# Mutating a nanobody against a RelE/ParE family toxin

The target is a type II toxin-antitoxin system RelE/ParE family toxin from Duganella.

Target sequence: MTLPITFDPAATADVVDAVHWYEGQRKGLGARFYAEMTRVVKLAAAHPLRYPLTQSDIRRISLHRFPYSIYFRVEPKRLVVLAVFHARRNPSRLTP

Starting nanobody, numbered sequentially along the chain: EVQLVESGGGLVQAGGSLRLSCVASGIDISENSMAWYRQPPGNERDWVATIFEDLTIYADSVKGRFTVSRDNAKNTLYLQMNSLEPEDTATYYCWDHERKIWGQGTLVTVSS

Folding the sequences together gives this model.
């Protein structure tokens, strides 16, 4: 069972920033980041309750080839991507 | 057989608009990460825009002027191009990230 996926506006901005940053480092690297990010989000949507809670109702899944984690919430009818953060970044936007 | 077929290219004056289409067959593009690329004459292919679910991302050179969208009922990816500039002259390609396939391309020529 695969939930429909929605990106919160803040998460869209996170992805845009990461893709552009990696593309600036090396042509094509942003595309590789994007491809793995989308694969991982689809994996989370197929198995939404498999991944550990970080706080409240927020779950996390990490990318394999890039030091980023995807933070998401599982709602009854969809998966909402809340943030896409570098592993060493403080996820303060997700906490009060 | 999996195919992506682009259309809608042509000659247009600077400042004009075009809408490109990419019709997919043999695959369902509604769940795939899809992209538009372009190849200016004598140059490498450059990324233009990507769509996945409700996520859209644009290259800085086209942000605010181009819009990627899809019609899942028609299994078709679109690129709406506004405020065209001569630097947008290129062959435009549709790309499926999942299947790693390209279309044959559609030529866009923007005259000054």
């Amino acid at each position: 069972m695969t939930l429909p996926i929605t990106f919160d506006p803040a998460a869209t901005a996170d992805v845009v920033d990461a893709v552009h940053w990696y593309e600036g480092q090396r042509k094509g690297l942003g595309a590789r980041f994007y491809a793995e990010m989308t694969r991982v989000v689809k994996l989370a949507a197929a198995h939404p309750l498999r991944y550990p809670l970080t706080q409240s109702d927020i779950r996390r899944i990490s990318l394999h080839r890039f030091p980023y984690s995807i933070y998401f919430r599982v709602e009854p009818k969809r998966l909402v991507v809340l943030a896409v953060f570098h592993a060493r970044r403080n996820p303060s936007r997700l906490t009060p | 057989e999996v195919q992506l077929v682009e259309s809608g290219g042509g000659l247009v004056q600077a400042g004009g608009s075009l809408r490109l289409s990419c019709v997919a067959s043999g695959i369902d593009i509604s769940e795939n990460s899809m992209a538009w690329y372009r190849q200016p004459p004598g140059n490498e292919r450059d990324w233009v825009a990507t769509i996945f679910e409700d996520l859209t991302i644009y290259a800085d050179s086209v942000k605010g002027r181009f819009t990627v969208s899809r019609d899942n009922a028609k299994n078709t990816l679109y690129l709406q191009m506004n405020s065209l500039e001569p630097e947008d002259t290129a062959t435009y390609y549709c790309w499926d990230h999942e299947r790693k396939i390209w279309g044959q391309g559609t030529l866009v020529t923007v005259s000054s």

All structures and changes in binding here are computed predictions, and none has been checked by experiment.

## Step 1: Ser33→His + Glu98→Tyr

We begin with Ser33→His + Glu98→Tyr, and the nanobody is predicted to bind much worse. In the parent sequence, our best design at any given moment, Ser33 of the CDR1 loop just grazes the target's Tyr34 and Thr38, while Glu98 of CDR3 forms a salt bridge with the target's Lys42. The mutant cannot be placed reliably on the toxin. Crowding by histidine and loss of the charge pair are both plausible causes.

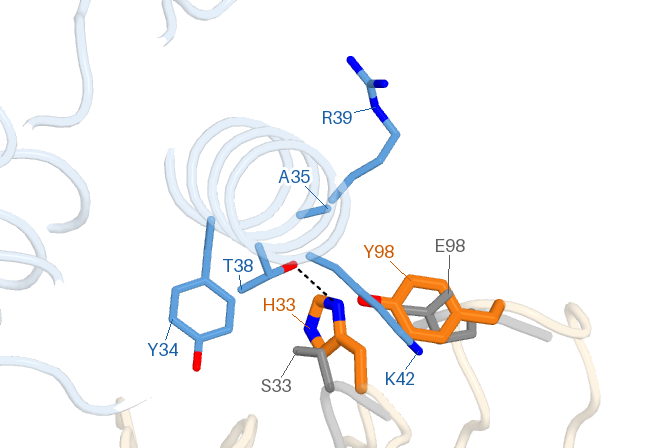
Ser33→His + Glu98→Tyr, with old side chains in gray, new ones in orange, and target Tyr34, Ala35, Thr38, Arg39 and Lys42 in blue. These views use one predicted model apiece and draw its polar contacts as dashes; a bond that most other predictions lack is treated as absent in the text.

## Step 2: Ser33→Ala + Phe52→Gly

With Ser33→Ala + Phe52→Gly, computed binding goes down. Phe52, in CDR2, nestles among the target's Ile5, Phe7, Tyr34, Thr38, Val41 and Lys42, between a strand and a helix. Glycine would leave this largely nonpolar pocket empty. That is a likely explanation, but Ser33 also loses its hydroxyl, and we have no dependable complex to inspect.

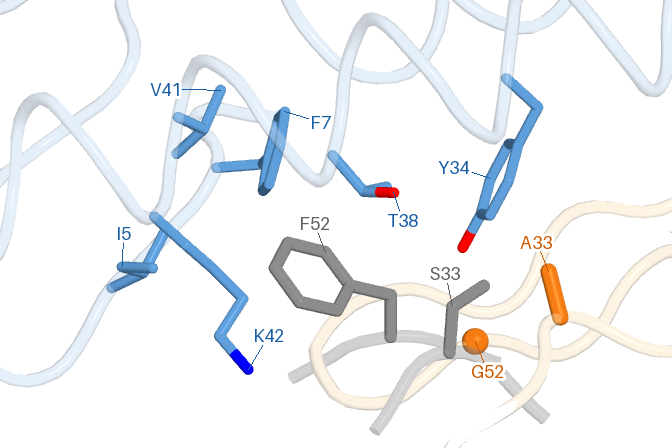
Ser33→Ala + Phe52→Gly beside target Ile5, Phe7, Tyr34, Thr38, Val41 and Lys42.

## Step 3: Ile51→Val + Tyr58→Asp

The CDR2 pair Ile51→Val + Tyr58→Asp is expected to leave affinity about the same. Residue 51 only brushes the target's Tyr34 in either form. Residue 58 keeps its hydrogen bond to the target's His20, and because that bond uses the nanobody's backbone, the side chain probably matters little. We stay with the starting sequence.

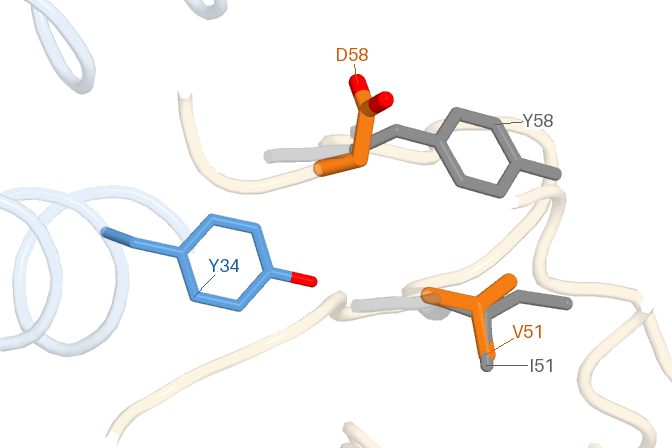
Ile51→Val + Tyr58→Asp, shown with target Tyr34.

## Step 4: Ser33→Asp

On its own, Ser33→Asp sends computed binding sharply down. Serine sits lightly against the target's Tyr34 and Thr38, whereas aspartate yields no trustworthy bound arrangement. So a mutation here can do great damage unaided, perhaps because a carboxylate pressed against the helix must shed water without finding a positive partner.

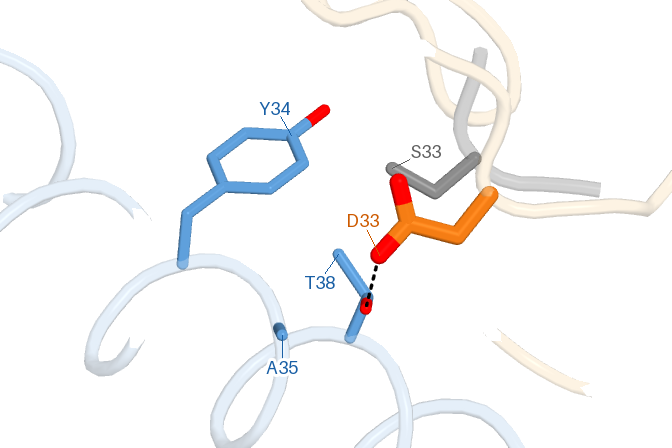
Ser33→Asp near target Tyr34, Ala35 and Thr38.

## Step 5: Glu53→Tyr

Next comes Glu53→Tyr in CDR2, which is predicted to bind better. Glutamate rests on the target's Ile5, and tyrosine keeps that contact while reaching the neighboring Pro4. Both target residues are nonpolar, so an aromatic ring plausibly covers them better than a charged group does. This design becomes the parent sequence.

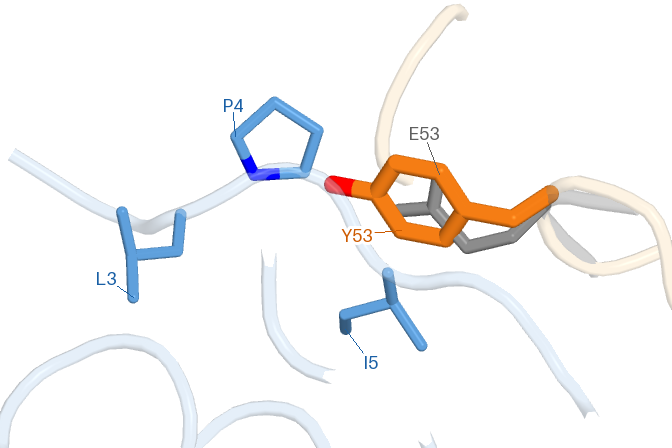
Glu53→Tyr alongside target Leu3, Pro4 and Ile5.

## Step 6: Asp54→Asn + His97→Asp

Adding Asp54→Asn + His97→Asp is expected to enhance affinity. In CDR2, Asp54 lies against the target's Thr6 and hydrogen bonds to the backbone of its Phe7. Asparagine does both and also packs against Phe7. A neutral amide, able to donate and accept hydrogen bonds, may suit this strand better.

In CDR3, residue 97 shifts from grazing the target's Tyr34 to grazing its Ala35 and Thr38. We cannot divide the credit, and both mutations join the parent sequence.

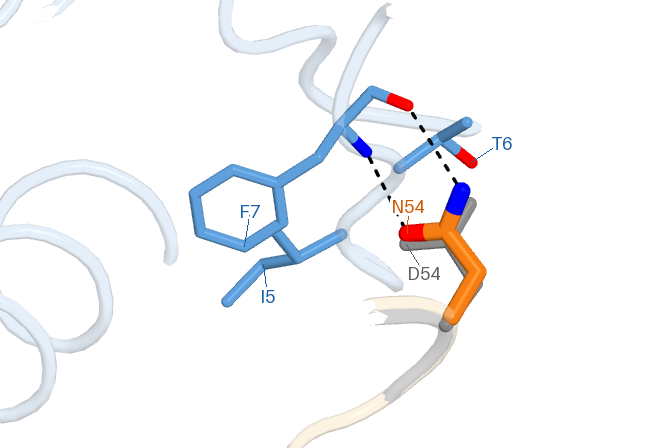
Asp54→Asn against target Ile5, Thr6 and Phe7.

## Step 7: Ile51→Val

Ile51→Val now appears alone, and computed binding is essentially unchanged. Both side chains make only glancing contact with the target's Tyr34, so the missing methyl group apparently contributes little there. The parent sequence keeps isoleucine.

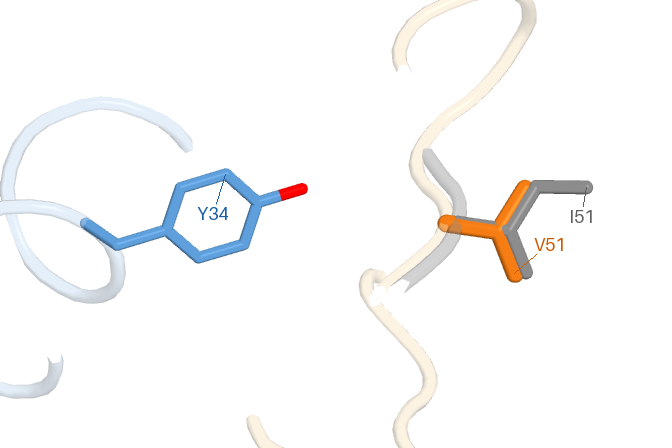
Ile51→Val next to target Tyr34.

## Step 8: Ser33→Pro + Leu55→Arg

The combination Ser33→Pro + Leu55→Arg is predicted to bind far worse. In the current parent sequence, Ser33 sits against the target's Thr38, and Leu55 of CDR2 lies on its Phe7, Thr12 and Tyr34. The mutant's placement is too uncertain for us to read contacts. Proline may distort CDR1, arginine may force a charge into a mostly hydrophobic patch, or both may happen.

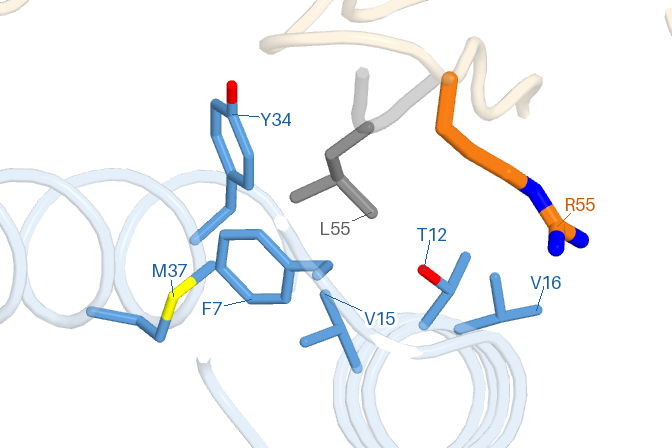
Leu55→Arg among target Phe7, Thr12, Val15, Val16, Tyr34 and Met37.

## Step 9: Ile51→Asp + Asn54→Met

Ile51→Asp + Asn54→Met is expected to reduce affinity. Residue 51 still skims the target's Tyr34, but Met54 gives up asparagine's hold on the target's Thr6 and Phe7. The salt bridge from framework Glu44 to target Lys27 also goes.

New contacts do not make up for this: nanobody Ser33 hydrogen bonds to target Thr38, and framework Trp47 meets target Glu23 and Ala31. Releasing the strand is one likely cost, and a charge at position 51 could also unsettle the nanobody itself.

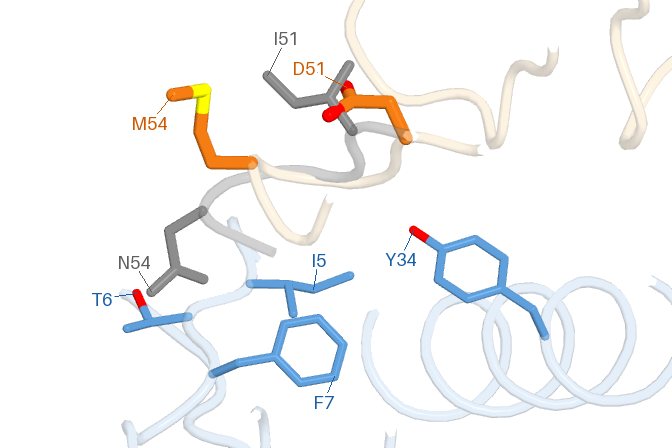
Ile51→Asp + Asn54→Met with target Ile5, Thr6, Phe7 and Tyr34.

## Step 10: Asn54→Ser

Computed binding falls with the single mutation Asn54→Ser. Serine preserves the hydrogen bond to the backbone of the target's Phe7, yet loses the packing against Thr6 and Phe7. This suggests that the hydrogen bond is only part of asparagine's contribution, and that filling the space beside the strand counts too.

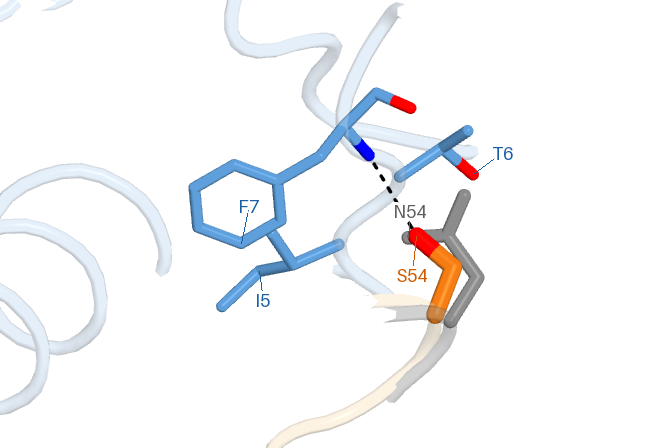
Asn54→Ser facing target Ile5, Thr6 and Phe7.

## Step 11: Ser33→Lys + Tyr53→Trp

For Ser33→Lys + Tyr53→Trp, the prediction is much worse binding. Residue 33 moves from the target's Thr38 to its Tyr34. Residue 53 leaves the target's Pro4, keeps Ile5 and picks up Phe7, Thr38 and Val41.

Meanwhile, the backbone of nanobody Glu31 loses its hydrogen bond to target Lys42, and framework Glu44 and Asp46 both lose their salt bridges to target Lys27. The larger side chains may be shifting the whole nanobody, so extra local contact can accompany a poorer overall fit.

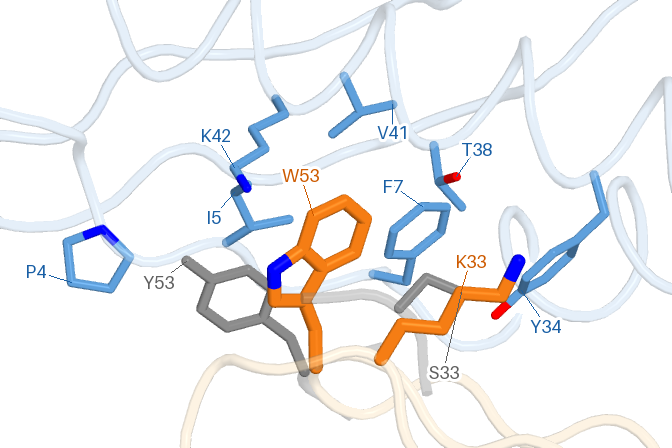
Ser33→Lys + Tyr53→Trp amid target Pro4, Ile5, Phe7, Tyr34, Thr38, Val41 and Lys42.

## Step 12: Phe52→Trp

The Phe52→Trp mutant is predicted to bind about as well as the parent sequence. Either ring contacts the target's Ile5, Phe7, Thr38, Val41 and Lys42. Nanobody Ser33 gains packing and a hydrogen bond with target Tyr34, while nanobody Leu55 loses touch with that tyrosine and nanobody Glu31 loses its bond to target Lys42. These changes seem to cancel, and Phe52 stays.

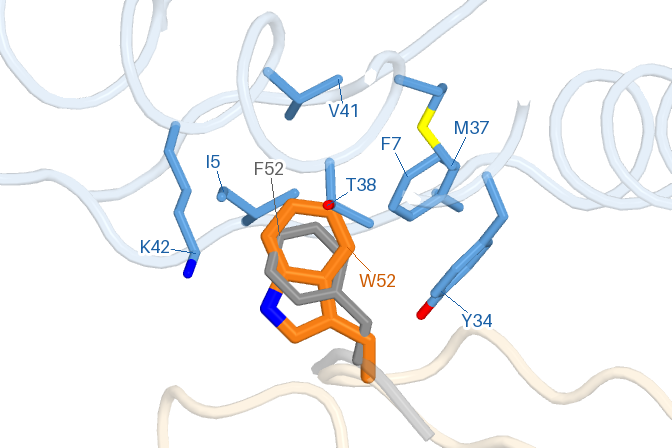
Phe52→Trp surrounded by target Ile5, Phe7, Tyr34, Met37, Thr38, Val41 and Lys42.

## Step 13: Asn54→Lys + Lys100→Val

Together, Asn54→Lys + Lys100→Val are expected to reduce affinity greatly. Position 54 lets go of the target's Thr6 and Phe7, and position 100 in CDR3 loses its faint contact with target Ala35. The salt bridge from nanobody Glu44 to target Lys27 breaks as well.

The backbones of nanobody Phe52 and Leu55 now bond to target Tyr34, and nanobody Ile57 reaches target Val19, without rescuing the design. Position 54 is the stronger suspect, given step 10, although lysine is not tested alone.

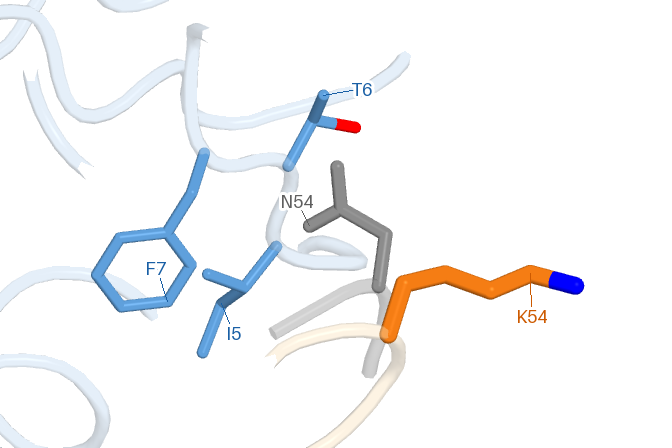
Asn54→Lys near target Ile5, Thr6 and Phe7.

## Step 14: Phe52→Tyr + Asn54→Phe

With Phe52→Tyr + Asn54→Phe, computed binding drops steeply. Tyr52 remains in the pocket, trading the target's Lys42 for its Tyr34. Phe54 finds no lasting contact, and nanobody Tyr53 slips off target Pro4. Nanobody Trp47, Leu55 and Ile57 gain contacts with target Glu23, Tyr34 and Val19, respectively. Again, gains along the helices appear unable to offset a loosened strand, though the added hydroxyl at 52 may have its own cost.

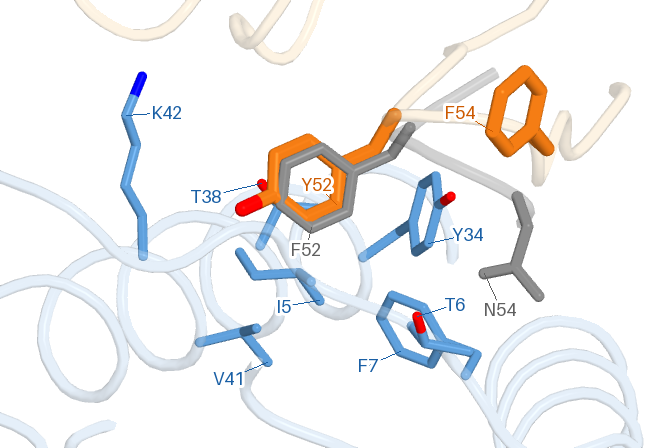
Phe52→Tyr + Asn54→Phe with target Ile5, Thr6, Phe7, Tyr34, Thr38, Val41 and Lys42.

## Step 15: Asn32→His + Asp97→Glu

Predicted binding holds roughly steady after Asn32→His + Asp97→Glu. In CDR1, Asn32 hydrogen bonds to the target's Lys42, which histidine hardly reaches. The longer Glu97 settles onto target Ala35, which aspartate only brushes, while framework Glu44 loses its salt bridge to target Lys27. It looks like an even trade, and neither mutation is kept.

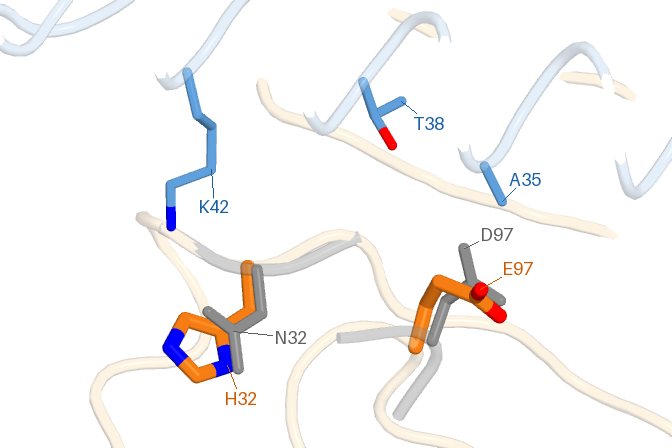
Asn32→His + Asp97→Glu beside target Ala35, Thr38 and Lys42.

## Step 16: Thr50→Tyr + Ile57→Val

The CDR2 mutations Thr50→Tyr + Ile57→Val make computed binding go up. Threonine contacts the target's Tyr34, and tyrosine extends to Ala31, one helical turn away. Val57 keeps isoleucine's contacts with target Val16 and Tyr34 and adds Val19. Framework Trp47 now leans on target Val19 and His20.

There is an apparent price, as nanobody Asp46 loses its salt bridge to target Lys27 and approaches the like-charged Glu23. Broader packing across the two helices probably outweighs this, though we cannot say which mutation is responsible. Both are carried forward.

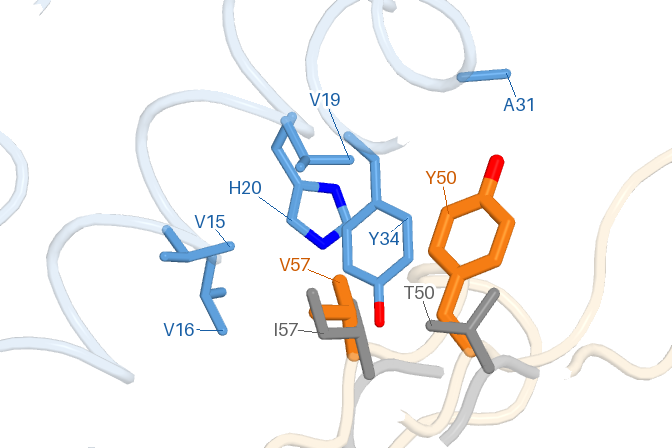
Thr50→Tyr + Ile57→Val against target Val15, Val16, Val19, His20, Ala31 and Tyr34.

## Glu53→Tyr + Asp54→Asn + His97→Asp + Thr50→Tyr + Ile57→Val

Our best design combines the mutations of steps 5, 6 and 16. It is predicted to bind far better than the starting nanobody, and its interface is modelled with confidence.

Final sequence: EVQLVESGGGLVQAGGSLRLSCVASGIDISENSMAWYRQPPGNERDWVAYIFYNLTVYADSVKGRFTVSRDNAKNTLYLQMNSLEPEDTATYYCWDDERKIWGQGTLVTVSS

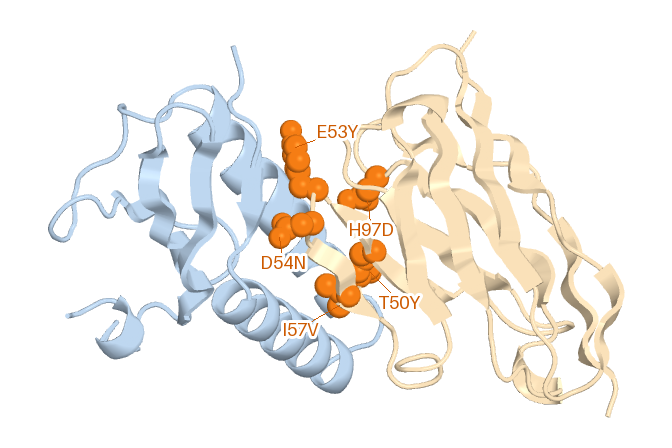
The whole final complex, with the target in pale blue, the nanobody in pale orange, and side chains that differ from the start as orange spheres.

## What this target wants from a binder

The predictions favor an interface carried by CDR2. They favor an aromatic ring at nanobody position 52, with phenylalanine and tryptophan about equal, and tyrosine at 53 over the target's Pro4 and Ile5. At 54 they prefer asparagine, which both packs against the target strand and hydrogen bonds to its backbone. Nanobody Tyr50, Leu55 and Val57 cover the largely hydrophobic surface around target Tyr34.

Around this core, the best model keeps a small serine at nanobody position 33. It pairs nanobody Glu44 and Glu98 with target Lys27 and Lys42, and uses the backbones of nanobody Glu31 and Tyr58 to bond to target Lys42 and His20. Valine at 51 and aspartate at 58 appear tolerated, without benefit.

The predictions argue against aspartate at nanobody position 33 and serine at 54, each tested alone. With less certainty, because the mutations come in pairs, they also disfavor the other replacements tried for Ser33, long or bulky side chains at 54, glycine at 52, arginine at 55, and giving up the acid at 98.